Target, an ArnR1-like winged helix-turn-helix domain-containing protein from a Candidatus Melainabacteria bacterium: MFHDSAQSKLALRILRLLFYARKDESRGGGLKPKELFERSGLKDLREMEAVVKTLRAHKMVGAADRAFVITQEGIDYLLKSDH

Starting design, a 94-residue minibinder: SRVPGISREEIRELQKAFERLLEEGEVSEEEQEEIRKRAEKMLKEAEAAEAAVEDPGSEEGKAVQETLLLIQMALAILNLNRMREEDERAARNA

Predicted starting complex, target first:
């Protein structure tokens, strides 16, 4: 999926954020772009855009209710990578 | 002007557009396309200004870099919003 270790680490961070948001009912099960950007700790939105585009292409991230959400594919990938 | 070819008003309007795009829900797809076209035009001007800067550490050089960042982040959020909207549409139609 990613050839760059930094992008791979960012991808897992994004999936973890979305995974926890799915469990937090007060947030509707996802994170809006601003929330995801703020919680990721990134200063460059372009890095988030690139990683989200890749995660979306692999069906690991989708959207609902104007927010990004983790898919079952994303959950499976995250759990496999966390061991 | 701090950046040749780009007015202070254009920068202020893009900053406001960027903030609205981040908050989502208030910007139609048609308006997003208008903002994108404006940002892409500004990008060409900012890239030309960057190429012309003799001292990147000068006030002009710093202003050009700040403006480039704003434009590129506005384009990034426009792309993120488009992806989200496409996925919502696909899920609804599935």

The site spans helical and strand surfaces of the target. Its nonpolar side chains include Pro33, Phe37, Leu45, Val52 and Phe68, and among them lie the charged Lys34, Arg46, Glu49, Arg56 and Arg66. The binder lays its third helix across this surface, from Gln72 to Glu88, while its first helix reaches the target's Lys34 and Leu45.

All structures and outcomes here come from computation, not experiment. Each mutant is built on, and compared with, the template: the highest-ranking design up to that point.

## Mutant 1: I77L

I77L ranks higher and becomes the template. In the binder's third helix, Ile77 rests against the target's Pro33, whereas leucine only grazes Pro33 and Leu45. The binder's Glu23 also gains contact with the target's Lys34. Lighter contact at position 77 hardly explains the gain, though leucine, unbranched at its beta carbon, may sit more comfortably in the helix.

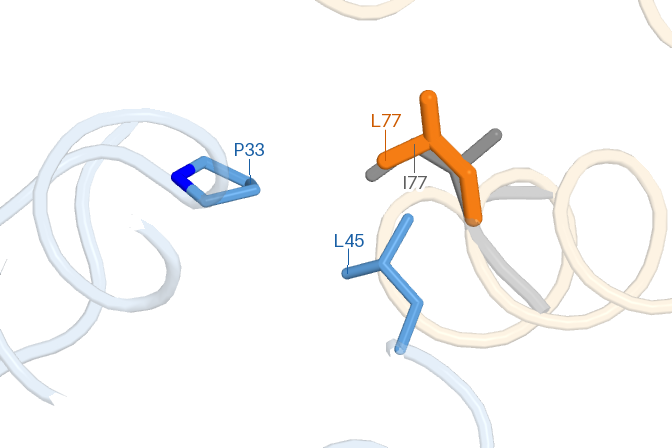
I77L beside the target's Pro33 and Leu45, with the old side chain in gray, the new one in orange and target residues in blue. Throughout, dashed lines are the polar contacts of just the one model drawn; some don't hold up in repeat predictions, and the text doesn't count them.

## Mutant 2: N79L

With N79L the design ranks far lower. The binder's Asn79 lies against the target's Glu49 and hydrogen-bonds to it, and the leucine mutant has no reliably predicted binding mode. Leucine is similar in size but cannot donate that bond, so the carboxylate probably needs a polar partner here.

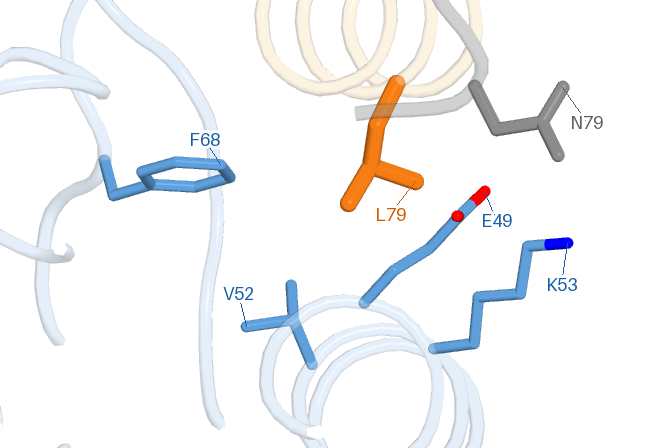
N79L with the target's Glu49, Val52, Lys53 and Phe68.

## Mutant 3: E26Q

E26Q ranks lower. From a binder loop, Glu26 forms a salt bridge with the target's Arg66, which glutamine merely brushes. Since the shape is nearly unchanged, the lost charge is a plausible cause in this template.

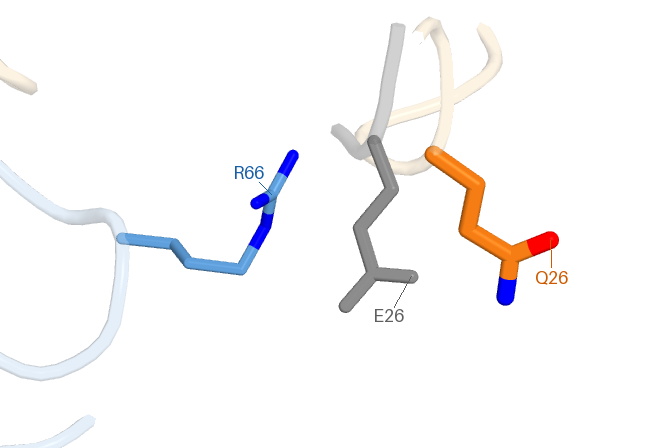
E26Q and the target's Arg66.

## Mutant 4: L77M/D87R

The pair L77M/D87R ranks lower, and the binder adopts a different pose. Met77 lies more firmly against the target's Leu45 than leucine does and reaches Arg46. Arg87, however, finds no lasting partner, giving up the aspartate's salt bridge with the target's Arg56 and its contact with Gly62. Repulsion from Arg56 is a reasonable suspect, but neither substitution is tested alone.

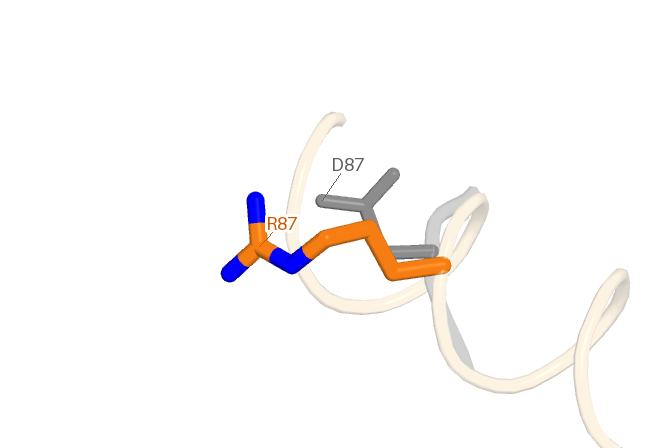
D87R, with the old binder laid onto the new pose and no target residue near enough to draw.

## Mutant 5: F18I/Q72Y

F18I/Q72Y ranks far lower, with no dependable placement on the target. In the template, Phe18 of the first helix covers the target's Leu45, and Gln72 hydrogen-bonds to its Arg46. Isoleucine may fall short of Leu45, or tyrosine may crowd Arg46; the pair cannot distinguish these.

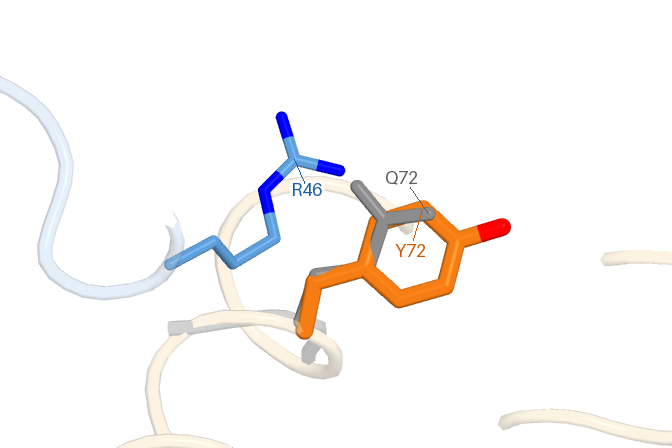
Q72Y next to the target's Arg46.

## Mutant 6: L77V/R84K

Combining L77V/R84K gives a far lower rank and an uncertain pose. Valine shortens a side chain that only just reaches the target's Pro33 and Leu45. Lysine replaces an arginine lying along the target's Ala63, Arg66, Ala67 and Phe68, keeping a positive charge near Arg66. Both look conservative, yet either could loosen the fit.

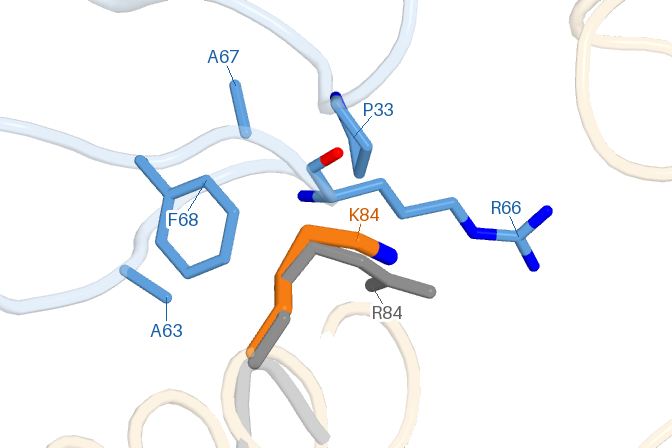
R84K among the target's Pro33, Ala63, Arg66, Ala67 and Phe68.

## Mutant 7: Q72R/R84I

Q72R/R84I ranks higher, and both substitutions join the template. Ile84 keeps the arginine's contacts with the target's Ala63, Arg66, Ala67 and Phe68, adds Pro33, and removes the positive charge beside Arg66. The binder's Leu80 now meets Pro33 too, while its Glu23 and Met83 lose some contact with Lys34 and Glu49, respectively.

Arg72 trades a hydrogen bond to the target's Arg46 for an apparently unfavorable pairing of positive charges. Chemistry therefore points to a nonpolar side chain at 84, on a largely nonpolar patch, as the likelier benefit, although it is not isolated.

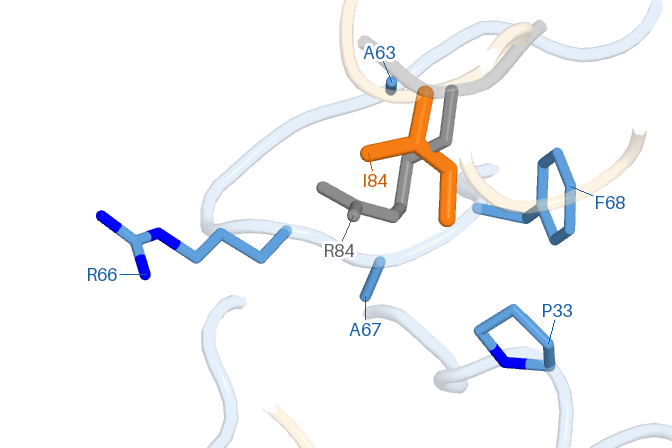
R84I with the target's Pro33, Ala63, Arg66, Ala67 and Phe68.

## Mutant 8: A51E/R72H

A51E/R72H ranks about level with the template, which is kept. Position 51, in the binder's second helix, stays clear of the target with either residue. His72 leans against the target's Arg46 without arginine's full positive charge. Unless the two effects cancel, that charge matters little here.

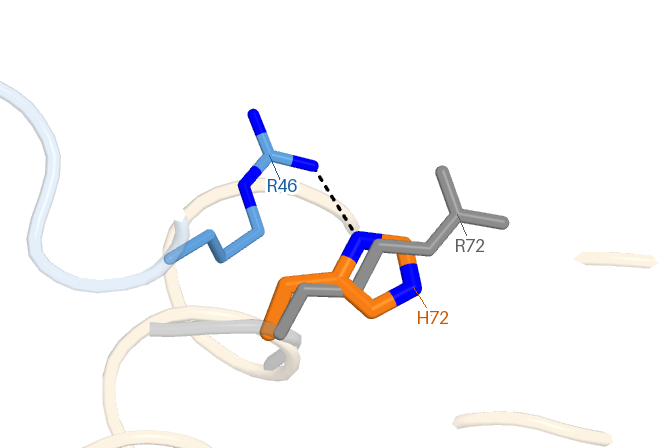
R72H beside the target's Arg46.

## Mutant 9: L80Y

L80Y ranks lower. The binder's Leu80 sits at the center of the interface, among the target's Pro33, Met48, Glu49, Val52 and Phe68. Tyrosine keeps these neighbors and adds hydrogen bonds to the backbone of Leu45 and Glu49. But the binder's Glu23 loses its salt bridge to Lys34, and its Ala76 loses contact with Glu49. The larger ring seems to fit only by displacing other parts of the interface.

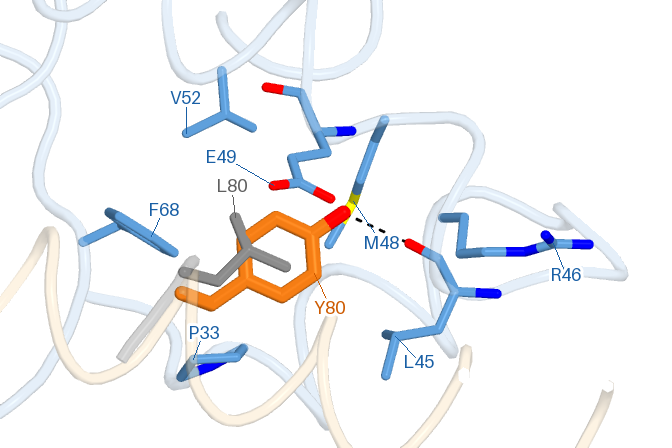
L80Y surrounded by target residues including Pro33, Leu45, Met48, Glu49 and Phe68.

## Mutant 10: A76I

The rank also falls with A76I. Isoleucine meets the same target residues as the binder's Ala76, namely Leu45, Arg46 and Glu49, while the binder's Leu80 loses Met48. The helix probably runs so close here that added bulk props it away from the target.

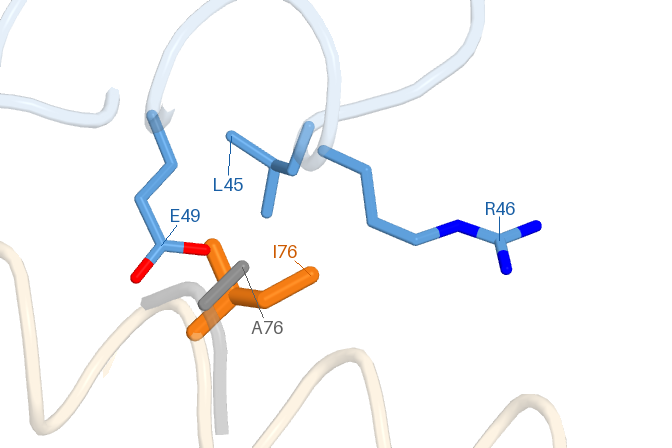
A76I against the target's Leu45, Arg46 and Glu49.

## Mutant 11: M83V

M83V ranks far lower. Like the binder's Met83, valine touches the target's Lys53 and Arg56, and it adds Phe68, but Leu80 again loses the target's Met48. These changes say little about why the drop is so large. A short, beta-branched residue may follow the long lysine and arginine side chains less well than flexible methionine.

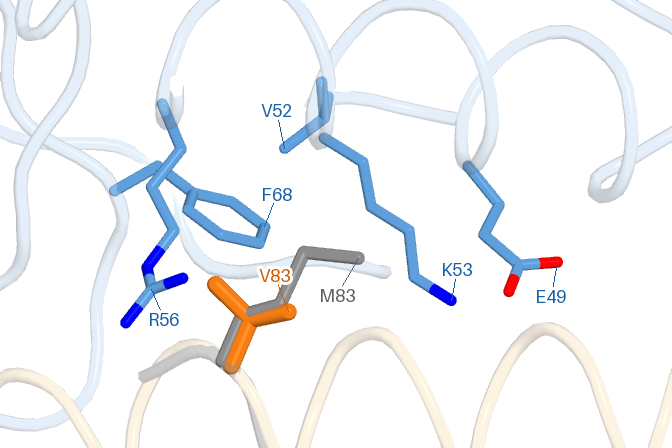
M83V near the target's Glu49, Val52, Lys53, Arg56 and Phe68.

## Mutant 12: A76G/L80R

A76G/L80R falls far lower in rank, and no convincing complex is predicted. Glycine removes the methyl group facing the target's Leu45, Arg46 and Glu49 and tends to weaken helices. Arginine brings a charge into the mostly nonpolar pocket that holds Leu80. Either could be responsible.

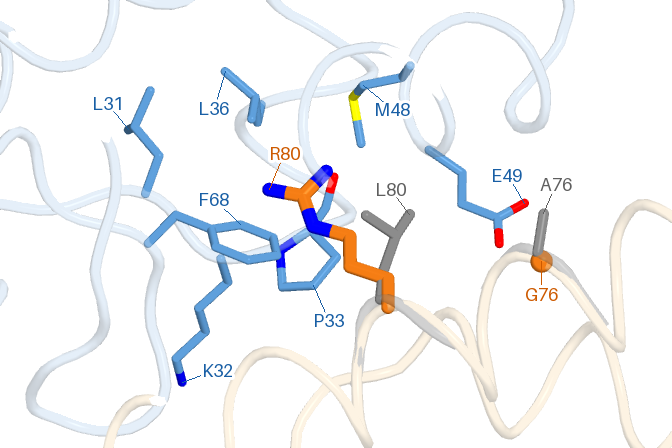
A76G/L80R laid onto the earlier design's pose, with target residues including Pro33, Met48, Glu49 and Phe68.

## Mutant 13: L80Y/E88D

L80Y/E88D ranks far lower, and its binding mode is unresolved. L80Y alone costs less on the same template and retains a pose, so E88D appears to add harm, at least alongside tyrosine. The binder's Glu88 touches the target's Ala63 and hydrogen-bonds to the backbone of Asp65 and Arg66. Aspartate has the same charge but may be too short to reach that loop.

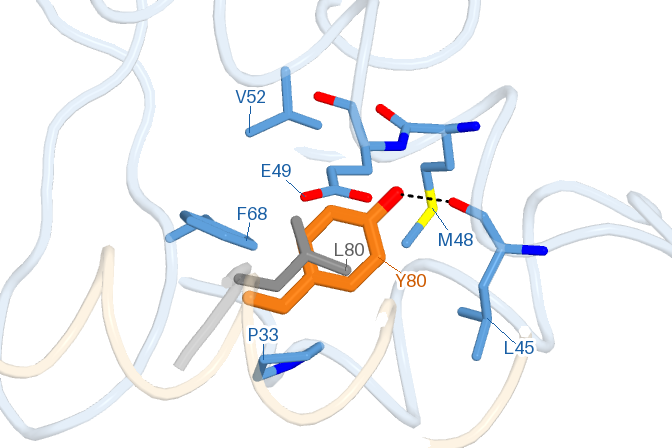
L80Y with the target's Pro33, Leu45, Met48, Glu49, Val52 and Phe68.

## Mutant 14: E26R/N81H

E26R/N81H leaves the rank essentially unchanged and is not adopted. Arg26 lies against the target's Arg66, replacing a salt bridge with neighboring positive charges. His81 skims the target's Pro33, as asparagine does, and also Arg66.

The contacts do not explain why this is tolerated when E26Q is not. Arginine's retained contact, the histidine or the changed template might compensate, so the salt bridge cannot be called essential.

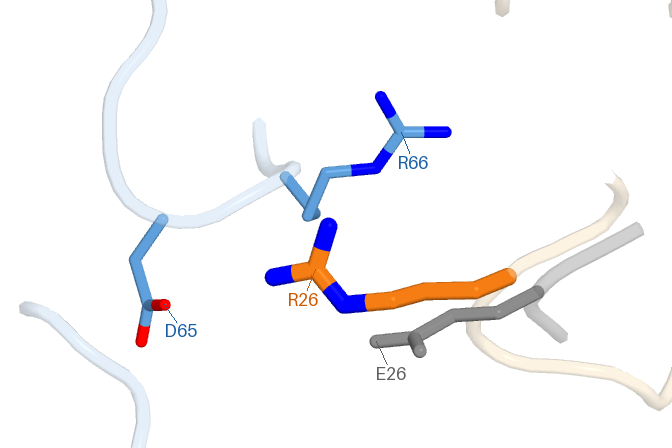
E26R beside the target's Asp65 and Arg66.

## Mutant 15: L69Q/A76M

L69Q/A76M ranks far lower. Near the start of the third-helix contact, Gln69 gives up leucine's faint touch on the target's Arg46. Met76 keeps alanine's partners, Leu45, Arg46 and Glu49, but the binder's Leu80 loses Met48. This echoes A76I and suggests crowding at 76, though glutamine may contribute.

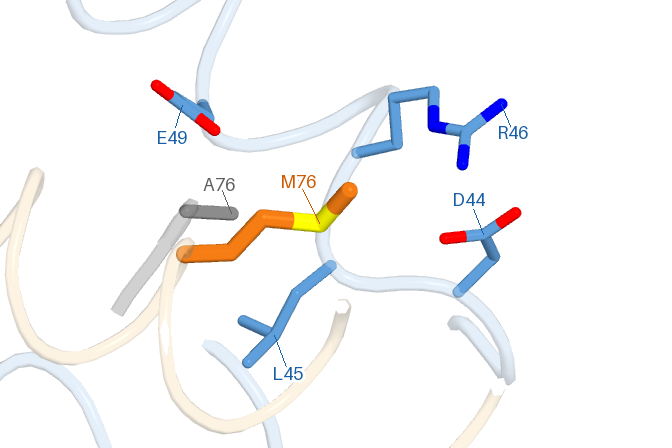
A76M with the target's Asp44, Leu45, Arg46 and Glu49.

## Mutant 16: A76R/E86K

With A76R/E86K the rank is far lower and the pose cannot be trusted. Arg76 puts a long, positive side chain where alanine sits close to the target's Arg46. Lys86 reverses the charge of a glutamate that forms a salt bridge with the target's Arg56. Crowding and repulsion are both plausible.

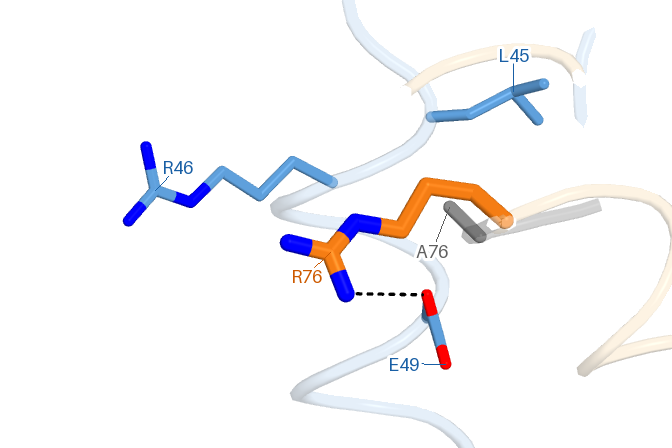
A76R by the target's Leu45, Arg46 and Glu49.

## Mutant 17: M83I/E88A

M83I/E88A ranks far lower. Ile83 still touches the target's Lys53 and Arg56, but Ala88 leaves the interface, losing Ala63 and the backbone hydrogen bonds to Asp65 and Arg66. That loss is the visible change, yet M83V warns that beta branching at 83 could be costly by itself.

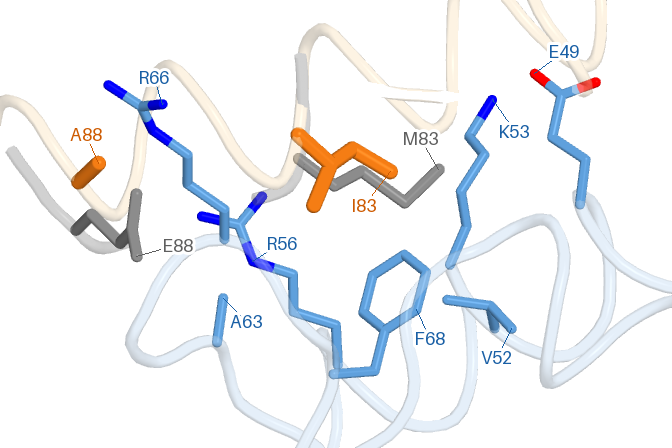
M83I/E88A with target residues including Lys53, Arg56, Ala63 and Arg66.

## Mutant 18: L69F/A76S

L69F/A76S ranks higher and becomes the template. Where Leu69 only grazes the target's Arg46, phenylalanine settles against Asp44, and the binder's Met73 picks up Phe37 and Asp44. Ser76 preserves alanine's contacts with Leu45, Arg46 and Glu49 and adds a hydrogen bond to Glu49. Serine plausibly supplies a donor without much bulk, while the ring extends the contact surface; their separate shares are unknown.

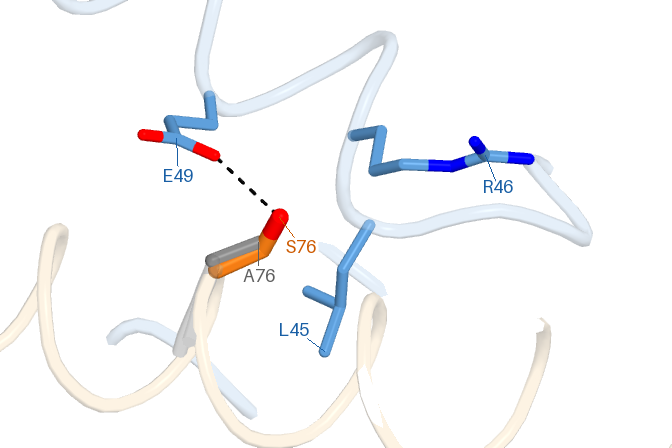
A76S facing the target's Leu45, Arg46 and Glu49.

## Mutant 19: F69Q/D87W

F69Q/D87W ranks lower, so the template stands. Gln69 leaves the target's Asp44 and only brushes Lys43. Trp87 spreads over the target's Val52, Arg56, Val61, Gly62, Ala63 and Phe68 but sacrifices the salt bridge to Arg56. The binder's Met83 also loses Phe68, and its Glu88 loses some contact with Arg66. The broad tryptophan surface apparently does not make up for these combined losses.

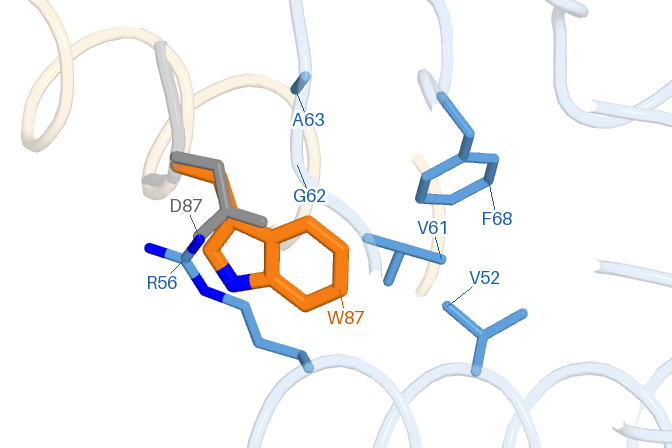
D87W with the target's Val52, Arg56, Val61, Gly62, Ala63 and Phe68.

## The final design

The best design overall is mutant 18, carrying L69F/Q72R/A76S/I77L/R84I: SRVPGISREEIRELQKAFERLLEEGEVSEEEQEEIRKRAEKMLKEAEAAEAAVEDPGSEEGKAVQETLFLIRMALSLLNLNRMIEEDERAARNA

It ranks far higher than the starting design, and its interface is predicted with confidence.

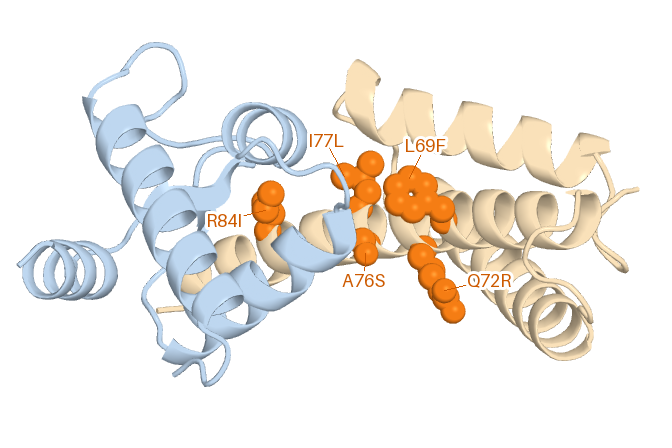
The final complex, with the target in pale blue, the binder in pale orange and side chains that differ from the start as orange spheres.

## What this target wants

The predictions favor a helix with a closely fitted nonpolar center. Binder position 80 suits leucine, in the pocket formed by the target's Pro33, Met48, Val52 and Phe68, with isoleucine at 84 beside it. Methionine is preferred to valine at 83, and leucine to isoleucine at 77. The best design also uses Phe18 and Met73 to cover the target's Leu45, and Phe69 to reach its Asp44.

Around that center, the predictions favor polar partners of the right length. The target's Glu49 takes hydrogen bonds from the binder's Asn79 and a small Ser76. Binder Glu86 and Asp87 pair with the target's Arg56, Glu23 pairs with its Lys34, and Glu88 reaches the backbone of its Asp65 and Arg66. Position 72 accepts arginine or histidine, and the case for an acid at 26 is mixed.

The clearest things to avoid are bulk at 76, tyrosine at 80, valine at 83 and loss of the donor at 79. Shortening Glu88 or removing the acids facing Arg56 also looks unfavorable, though only in paired substitutions. Extra contacts from a larger side chain bring no predicted gain here when neighboring residues lose theirs.